Nanobody design against a transamidase GatB domain protein

The target was a transamidase GatB domain protein from the Terrabacteria group, and the sequence used may be a single domain of it. The site combined a helical face, rich in glutamines and charged residues, with two neighbouring loops.

Target sequence: MGTLDDRLTTELKEAMRAGDTTRRDVIRFLRANFKNAQIARVQAPDEGWGDGDRQVERSADRDRPLDDAEELAVVQRQIKQRQDAIEQFERAGRTDLVERERAQLAILQSYLPAGLSVEEIDALVREVIAATGASGPRDMKTVMPLLIERAAGRADSRSLSEAARRLLAGG

Starting nanobody sequence: QVQLVESGGGLVQPRGSLRLSCAASGFTSSIYSVSWYRQAPGKEREMVSTIFRLINETNYSDSVKGRFTISRDNAKNTVYLHMNSLKPEDTAVYYCNARTFSGEPWGQGTQVTVSS

Co-folded model of the target and the binder:
């Protein structure tokens, strides 16, 4: 199951509690579009002419939840659609509708993943050092694969390795 | 962190063509989309075109549709804006902007001037 859908469950409750109707509506719309994307994965035949890699088990896929990359593609499509609408409303002189679309666009953009901070990277490195028993720079080969896995693409490997070298050397 | 550098601006005659480049460096795998914006003197900055990484799609403002094409070269971490059929109204400073995990960096801008 993708991690964004789990986060949206919590944020929907918070938006309802706070009376944030704009965020509530965006979250509901996103979750509906996650469902539609899951269904369309079964119903969307390959429009290309390729033959070798199109053997997808389509009925088996309709019950599988979206993964993280599929969720982010839904968010990006919604961002594109809001940008298209903004352009059309600007051309029509409808500044009231532009403001509404821009508010929704800002919320959608906030659901793109945030990178790990320096403090979060350091905390992650300390967790992995503790979990592996690493004690010095020779242990970089043990530590780095776990760091990359646990960072889940939210930090570049250079930032992770710099933090690991620093904490293993100082430790 | 992502840094963006634009290049390729200059002076061009009406109906001419120009290619702008937006070279990205740093944490480029964090980029979700790259957009071109422009700002003419005395006007607000406006979106020109966007290219999305995950859905492999593009957007264009109505004022440039059919004349401009946005593209990318992943090996060079560069996004291009191919501008054709240029008009004096296209005269502006052109900026690239990226949406990334860590924010929305901007380039420094490149001047495009279409002489009448």
């Amino acid at each position: 199951m993708g991690t964004l859908d789990d986060r949206l469950t919590t944020e929907l409750k918070e938006a309802m509690r706070a009376g944030d109707t704009t965020r509530r509506d965006v979250i509901r719309f996103l979750r509906a579009n996650f469902k539609n994307a899951q269904i369309a994965r079964v119903q969307a035949p390959d429009e290309g002419w390729g033959d070798g890699d199109r053997q997808v088990e389509r009925s088996a896929d309709r019950d599988r939840p979206l993964d993280d990359a599929e969720e982010l593609a839904v968010v990006q499509r919604q961002i594109k659609q809001r940008q298209d609408a903004i352009e059309q409303f600007e051309r029509a002189g409808r500044t009231d509708l532009v403001e509404r679309e821009r508010a929704q666009l800002a919320i959608l953009q906030s659901y793109l993943p945030a990178g790990l901070s320096v403090e979060e990277i350091d905390a992650l490195v300390r967790e992995v050092i503790a979990a592996t028993g690493a004690s010095g720079p020779r242990d970089m080969k043990t530590v780095m694969p776990l760091l990359i896995e646990r960072a889940a693409g939210r930090a570049d490997s250079r930032s992770l390795s710099e933090a690991a070298r620093r904490l293993l050397a100082g430790g | 962190q992502v840094q963006l550098v634009e290049s390729g601006g200059g002076l061009v005659q009406p109906r001419g063509s120009l290619r702008l480049s937006c070279a990205a460096s740093g944490f480029t795998s964090s980029i979700y989309s790259v957009s071109w914006y422009r700002q003419a003197p005395g006007k607000e900055r406006e979106m020109v075109s966007t290219i999305f990484r995950l859905i492999n799609e593009t957007n264009y403002s109505d004022s440039v549709k059919g004349r401009f094409t946005i593209s990318r070269d992943n090996a060079k971490n560069t996004v291009y804006l191919h501008m054709n059929s240029l008009k004096p109204e296209d005269t502006a400073v052109y900026y690239c902007n990226a949406r990334t995990f860590s924010g929305e960096p901007w380039g420094q801008g490149t001047q495009v001037t279409v002489s009448s």

All structures and outcomes here were computed, and none was measured. Residues are numbered sequentially along each chain, not by an antibody scheme.

In the starting model, the nanobody's CDR2 lay along the target helix bearing Leu72, Gln76 and Lys80, while CDR1 and CDR3 met the target loops around Pro113 and Arg154. Each step was made on the running best, initially the starting design, and compared with it.

The first step, E57M in CDR2, was predicted to be harmful. The binder's Glu57 had formed salt bridges with the target's Arg77 and Lys80, and the variant could not be placed reliably on the target. Methionine offers length but no charge, so it probably left this basic patch without a partner. Glu57 stayed.

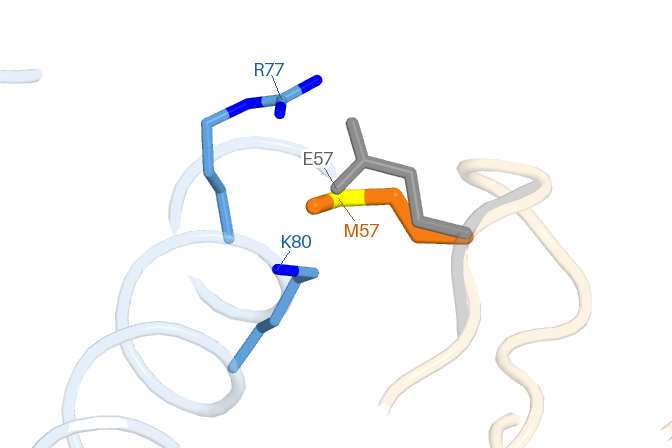
E57M, overlaid on the earlier pose near target Arg77 and Lys80, with the old side chain gray, the new one orange and target residues blue. The close-ups each come from a single predicted structure, whose polar contacts are dashed; only those that persist from model to model count as bonds in the text.

N59R, also in CDR2, was predicted to be harmless but brought no gain. Asn59 had hydrogen-bonded to the target's Lys80 and Gln83. Arginine lay against both, bonded to the Gln83 backbone and reached the target's Asp84 and Glu87 to form salt bridges. These gains may have been offset by losses at Lys80, which gave up its hydrogen bonds to this position and its contact with the binder's Ile55. The mutation was not kept at this step.

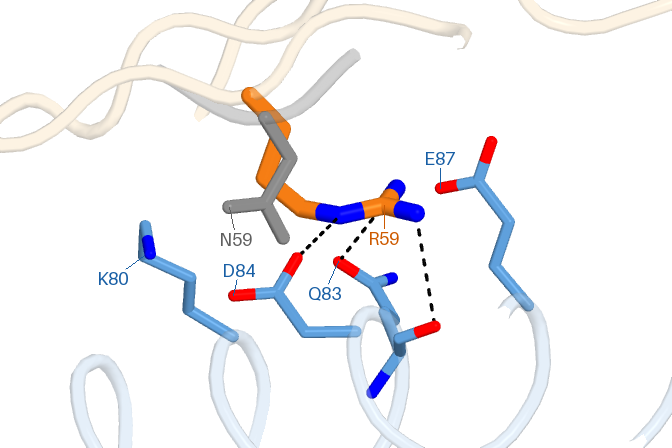
N59R beside target Lys80, Gln83, Asp84 and Glu87.

The CDR2 mutation L54M was expected neither to help nor to hurt. Like leucine, methionine rested on the target's Leu72, Ala73 and Gln76 and made a backbone hydrogen bond to Gln76, and it also extended to Ala69. Elsewhere, the binder's Tyr32 gained contact with target Leu72, while Asn59 lost its bond to the target's Lys80 backbone. The patch seemed to accept either nonpolar side chain, and the running best was unchanged.

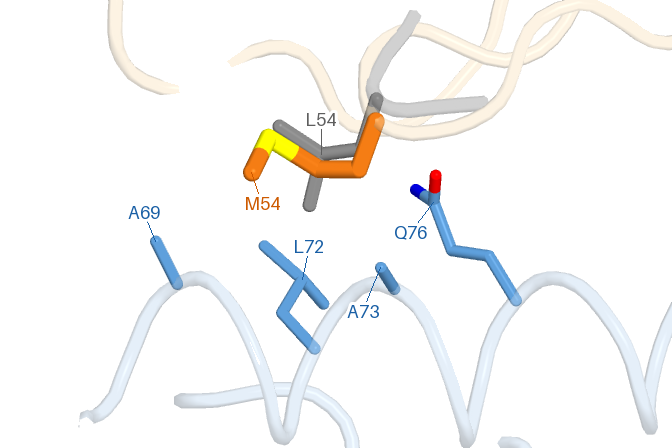
L54M with target Ala69, Leu72, Ala73 and Gln76.

Combining L54W, E57L and N59Q in CDR2 was expected to reduce affinity. The step put a bulky ring where leucine had fitted against the helix, removed the charge facing target Arg77 and Lys80, and lengthened a hydrogen-bonding amide. No dependable complex emerged, and the set was dropped. The lost charge echoed E57M, though no single mutation could be blamed.

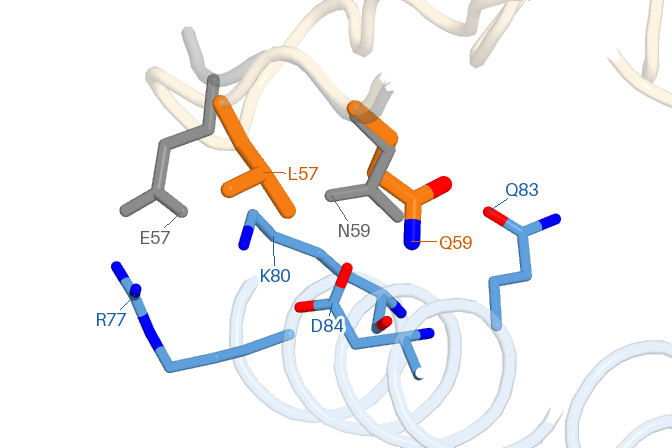
N59Q and E57L, overlaid on the earlier pose near target Arg77, Lys80, Gln83 and Asp84.

Next, F52L and L54F in CDR2, with R99Q in CDR3, were expected to hurt. The binder's Phe52 had covered target Gln76, Lys80 and Gln83, and its Arg99 had leaned on target Gln109 and Leu112. Shrinking both while enlarging residue 54 may have spoiled the fit, but the variant's placement was too uncertain to tell. None of the three was kept.

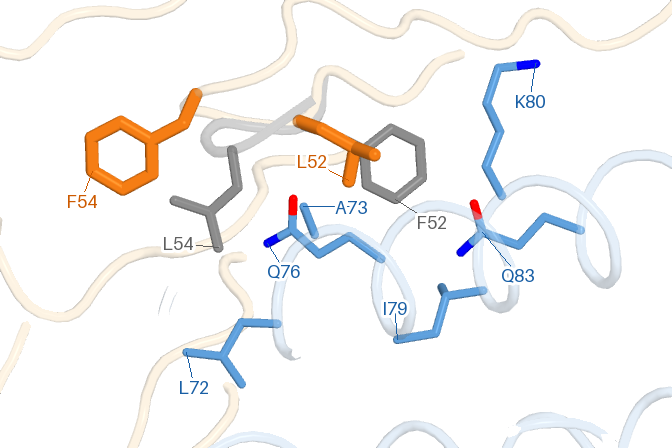
L54F and F52L, overlaid on the earlier pose near target Leu72, Ala73, Gln76, Ile79, Lys80 and Gln83.

I55Q in CDR2 was predicted to diminish binding. Ile55 had nestled among the target's Ala73, Gln76, Arg77 and Lys80. Although three of these have polar tips, their carbon stems can form a nonpolar surface, which glutamine probably suited less well. The variant had no convincing bound position and was discarded.

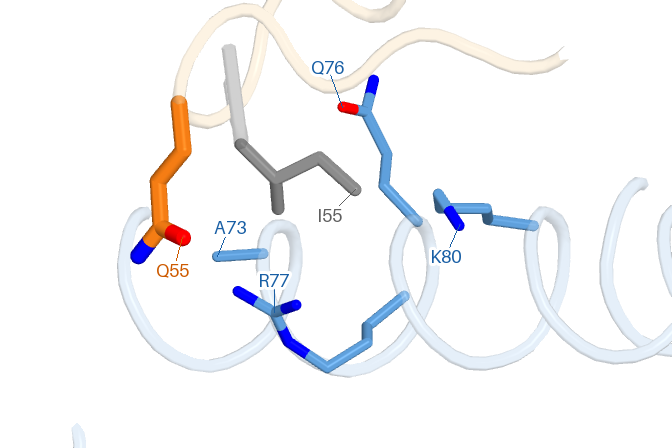
I55Q, overlaid on the earlier pose near target Ala73, Gln76, Arg77 and Lys80.

A step with F52Q, E57W and T58E, all in CDR2, was predicted to be harmful. It removed both the aromatic ring at position 52 and the salt bridges at 57. The new glutamate at 58, where threonine had only grazed target Lys80, apparently could not compensate. Without a trustworthy model of the complex the effects could not be separated, and the running best stood.

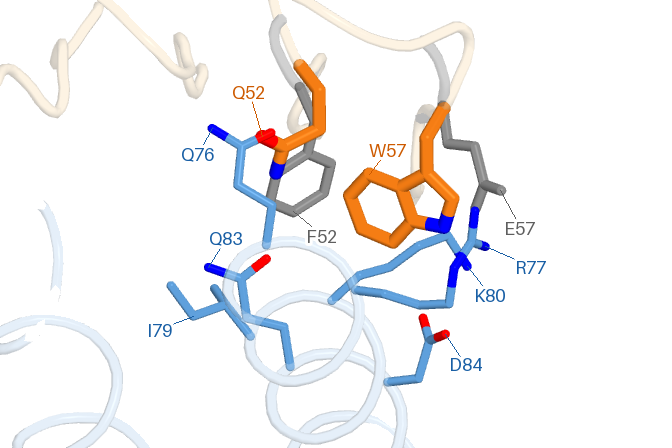
E57W and F52Q, overlaid on the earlier pose near target Gln76, Arg77, Ile79, Lys80, Gln83 and Asp84.

In CDR3, R99T alone was expected to reduce affinity. Arg99 had lain against the target's Gln109 and Leu112 without forming a salt bridge, so its reach may have mattered more than its charge. Short, branched threonine would struggle to span the same gap. The variant found no reliable position, and arginine was retained.

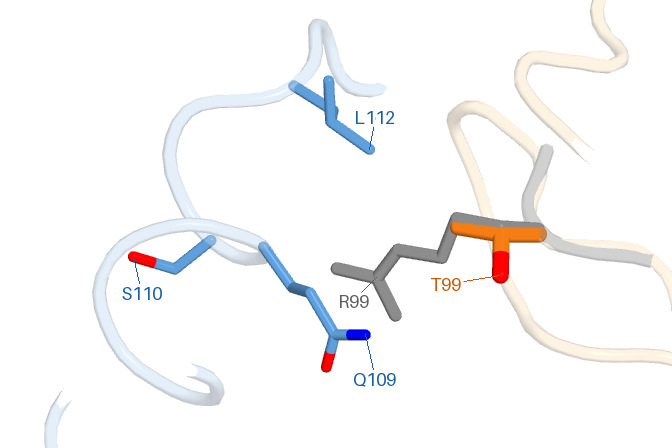
R99T, overlaid on the earlier pose near target Gln109, Ser110 and Leu112.

F101L, further along CDR3, was expected to hurt. Phe101 had touched the target's Pro113, Gly153 and Arg154, spanning both loops, and shared a backbone hydrogen bond with target Gly115. Leucine is also hydrophobic but lacks the broad, flat ring that probably suited this surface. Its own contacts could not be established, and it was not kept.

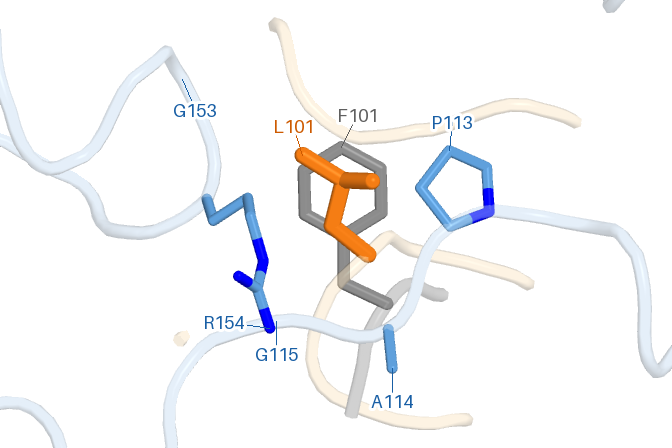
F101L with target Pro113, Ala114, Gly115, Gly153 and Arg154.

Back in CDR2, I55V was predicted to diminish binding. Valine is just one carbon smaller than isoleucine, yet the variant could not be docked with confidence. Together with I55Q, this suggested that the surface between target Ala73 and Lys80 called for both nonpolar character and sufficient size. Ile55 remained.

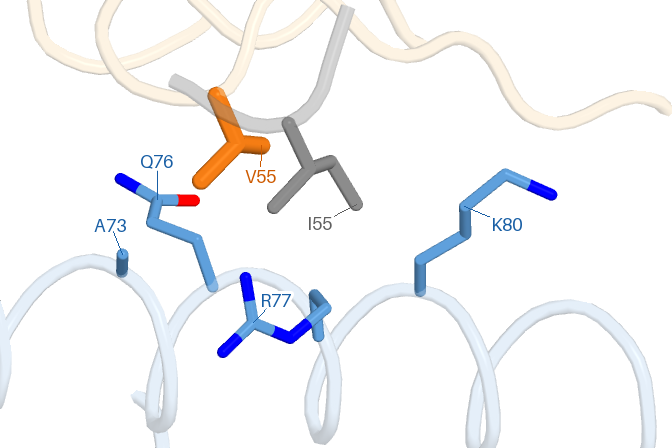
I55V among target Ala73, Gln76, Arg77 and Lys80.

L54R in CDR2, made with R99S and F101R in CDR3, was predicted to be harmful. Two hydrophobic contact residues became positively charged, one near target Arg77 and the other near target Arg154, while residue 99 lost its length. Repulsion and poorer packing were both plausible causes, but the modelled complex was too doubtful to show either. The set was dropped.

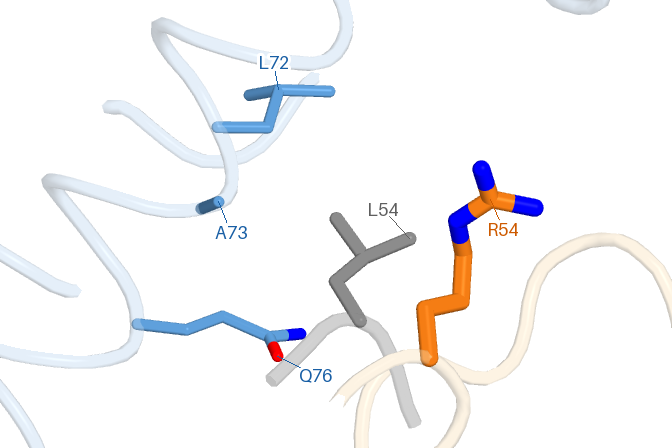
L54R, overlaid on the earlier pose near target Leu72, Ala73 and Gln76.

The CDR2 mutation N56G was expected to reduce affinity. Asn56 had made no consistent contact with the target and the variant had no clear placement, so contacts did not explain the result. Glycine may have loosened the loop that presents the binder's Ile55 and Glu57. The starting design remained the running best.

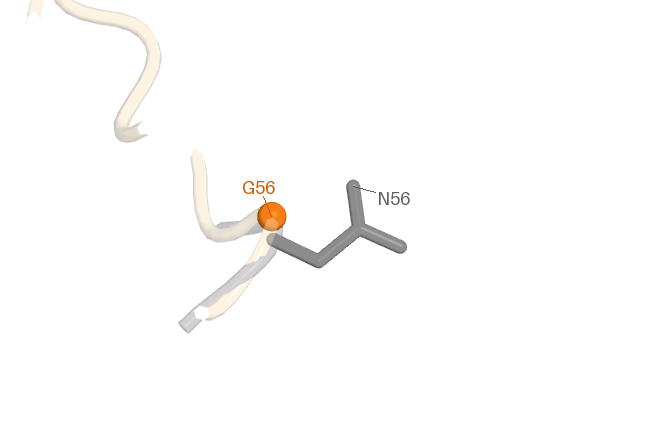
N56G, overlaid on the earlier pose, with no target residue near enough to draw.

Y32W in CDR1, made with L54M and N59R in CDR2, was predicted to be helpful. Tryptophan preserved tyrosine's contacts with target Leu112 and Pro113 and its backbone hydrogen bond to Gln76. Met54 again reached target Ala69, and Arg59 again paired with target Asp84 and Glu87. The binder's Phe101 gained contact with target Ala114 but lost its backbone bond to Gly115. Since L54M and N59R had each been neutral alone, the benefit may have come from the larger ring at 32 or from the combination; Y32W was never tested separately. All three were carried into the new running best.

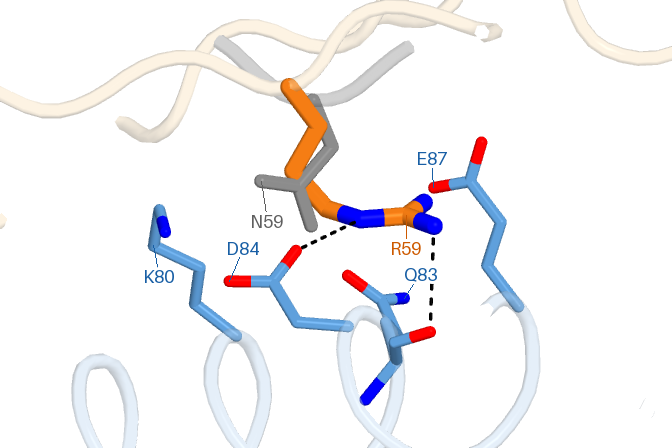
N59R with target Lys80, Gln83, Asp84 and Glu87.

On that design, S29L, M54R and R99S, one in each CDR, were expected to hurt severely. Ser29 had only brushed target Gly153, whereas Met54 had lain along the helix from target Ala69 to Gln76, and Arg99 had contacted and hydrogen-bonded to target Gln109. No credible bound arrangement was found. A charge on the largely nonpolar patch and a shortened residue 99 were likely contributors, though neither was isolated here. The running best stayed as it was.

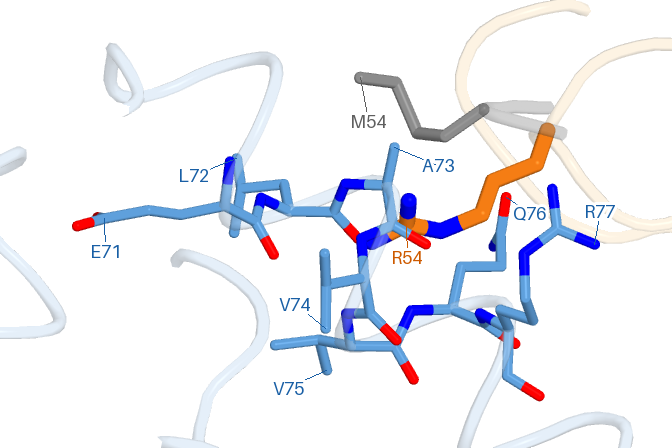
M54R, overlaid on the earlier pose near target residues Glu71 through Arg77.

F101Y in CDR3 was predicted to boost binding greatly. Tyrosine kept the ring's contacts with target Ala114, Gly115 and Arg154, gave up Pro113 and restored the backbone hydrogen bond to Gly115. Its hydroxyl had no identified partner, so the contacts did not fully explain so large a gain. Taken with F101L, the result suggested that these loops favored an aromatic ring, perhaps especially one with a polar edge. Tyr101 was carried forward.

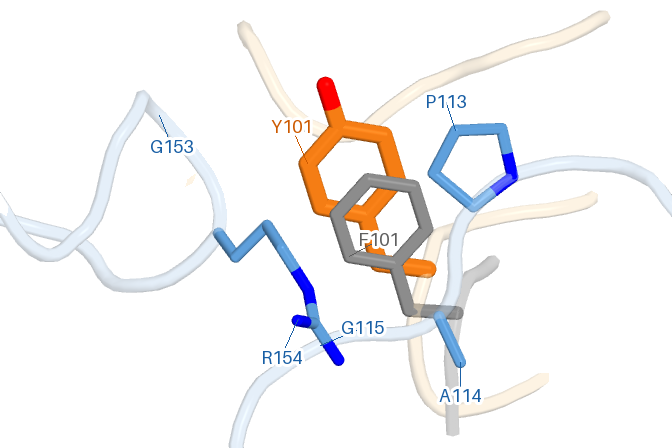
F101Y with target Pro113, Ala114, Gly115, Gly153 and Arg154.

In CDR2, F52Y was expected to enhance affinity. The ring still lay on the target's Gln76 and Lys80, and the residue now hydrogen-bonded to Gln83, presumably through the added hydroxyl. The binder's Arg59 also settled against target Asp84, while Glu57 lost its salt bridge to target Lys80 but kept the one to Arg77. Adding a polar bond while preserving the ring probably outweighed that loss, and the mutation was kept.

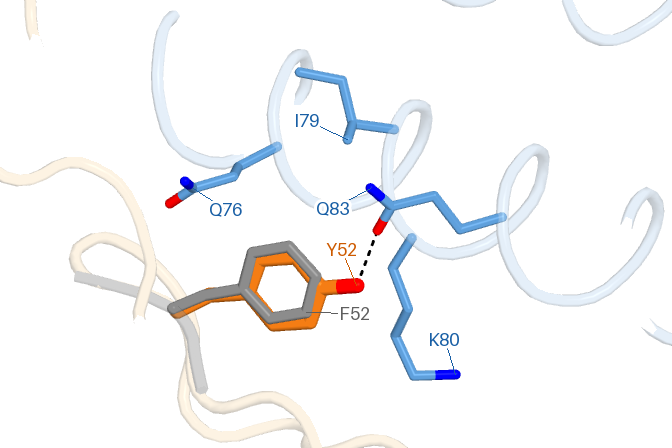
F52Y with target Gln76, Ile79, Lys80 and Gln83.

The best design overall carried Y32W, F52Y, L54M, N59R and F101Y. It was predicted to bind far better than the starting nanobody, although its interface was modelled with only moderate confidence.

Final nanobody sequence: QVQLVESGGGLVQPRGSLRLSCAASGFTSSIWSVSWYRQAPGKEREMVSTIYRMINETRYSDSVKGRFTISRDNAKNTVYLHMNSLKPEDTAVYYCNARTYSGEPWGQGTQVTVSS

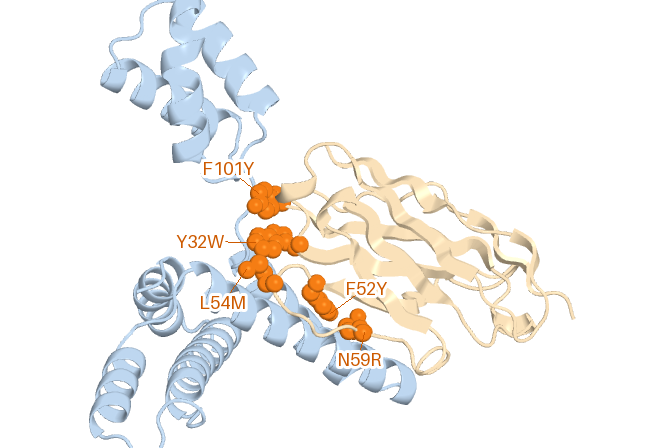
The whole final complex, with the target pale blue, the binder pale orange and side chains that differ from the start as orange spheres.

Along the target helix, the predictions favored a CDR2 with nonpolar packing beside matched charges. Binder position 54 took leucine or methionine, and 55 did best with isoleucine. Tyrosine at 52 combined packing with a hydrogen bond to target Gln83. Glu57 faced target Arg77, Arg59 met target Asp84 and Glu87 (though it gave no gain alone), and the framework's Asp62, never varied, paired with target Arg91.

Around the target loops, the predictions favored aromatic binder residues: tyrosine at 101, tryptophan at 32 as part of a combination, and the unvaried Phe27 against target Arg154 to Asp156. They also favored keeping the long Arg99 against target Gln109. The changes to avoid were removing the acid at 57, making 55 smaller or polar, shortening 99, losing the ring at 101 and placing glycine at 56. Aromatic or positively charged residues at 54 and nonaromatic ones at 52 also fared poorly, though these were tested only alongside other mutations.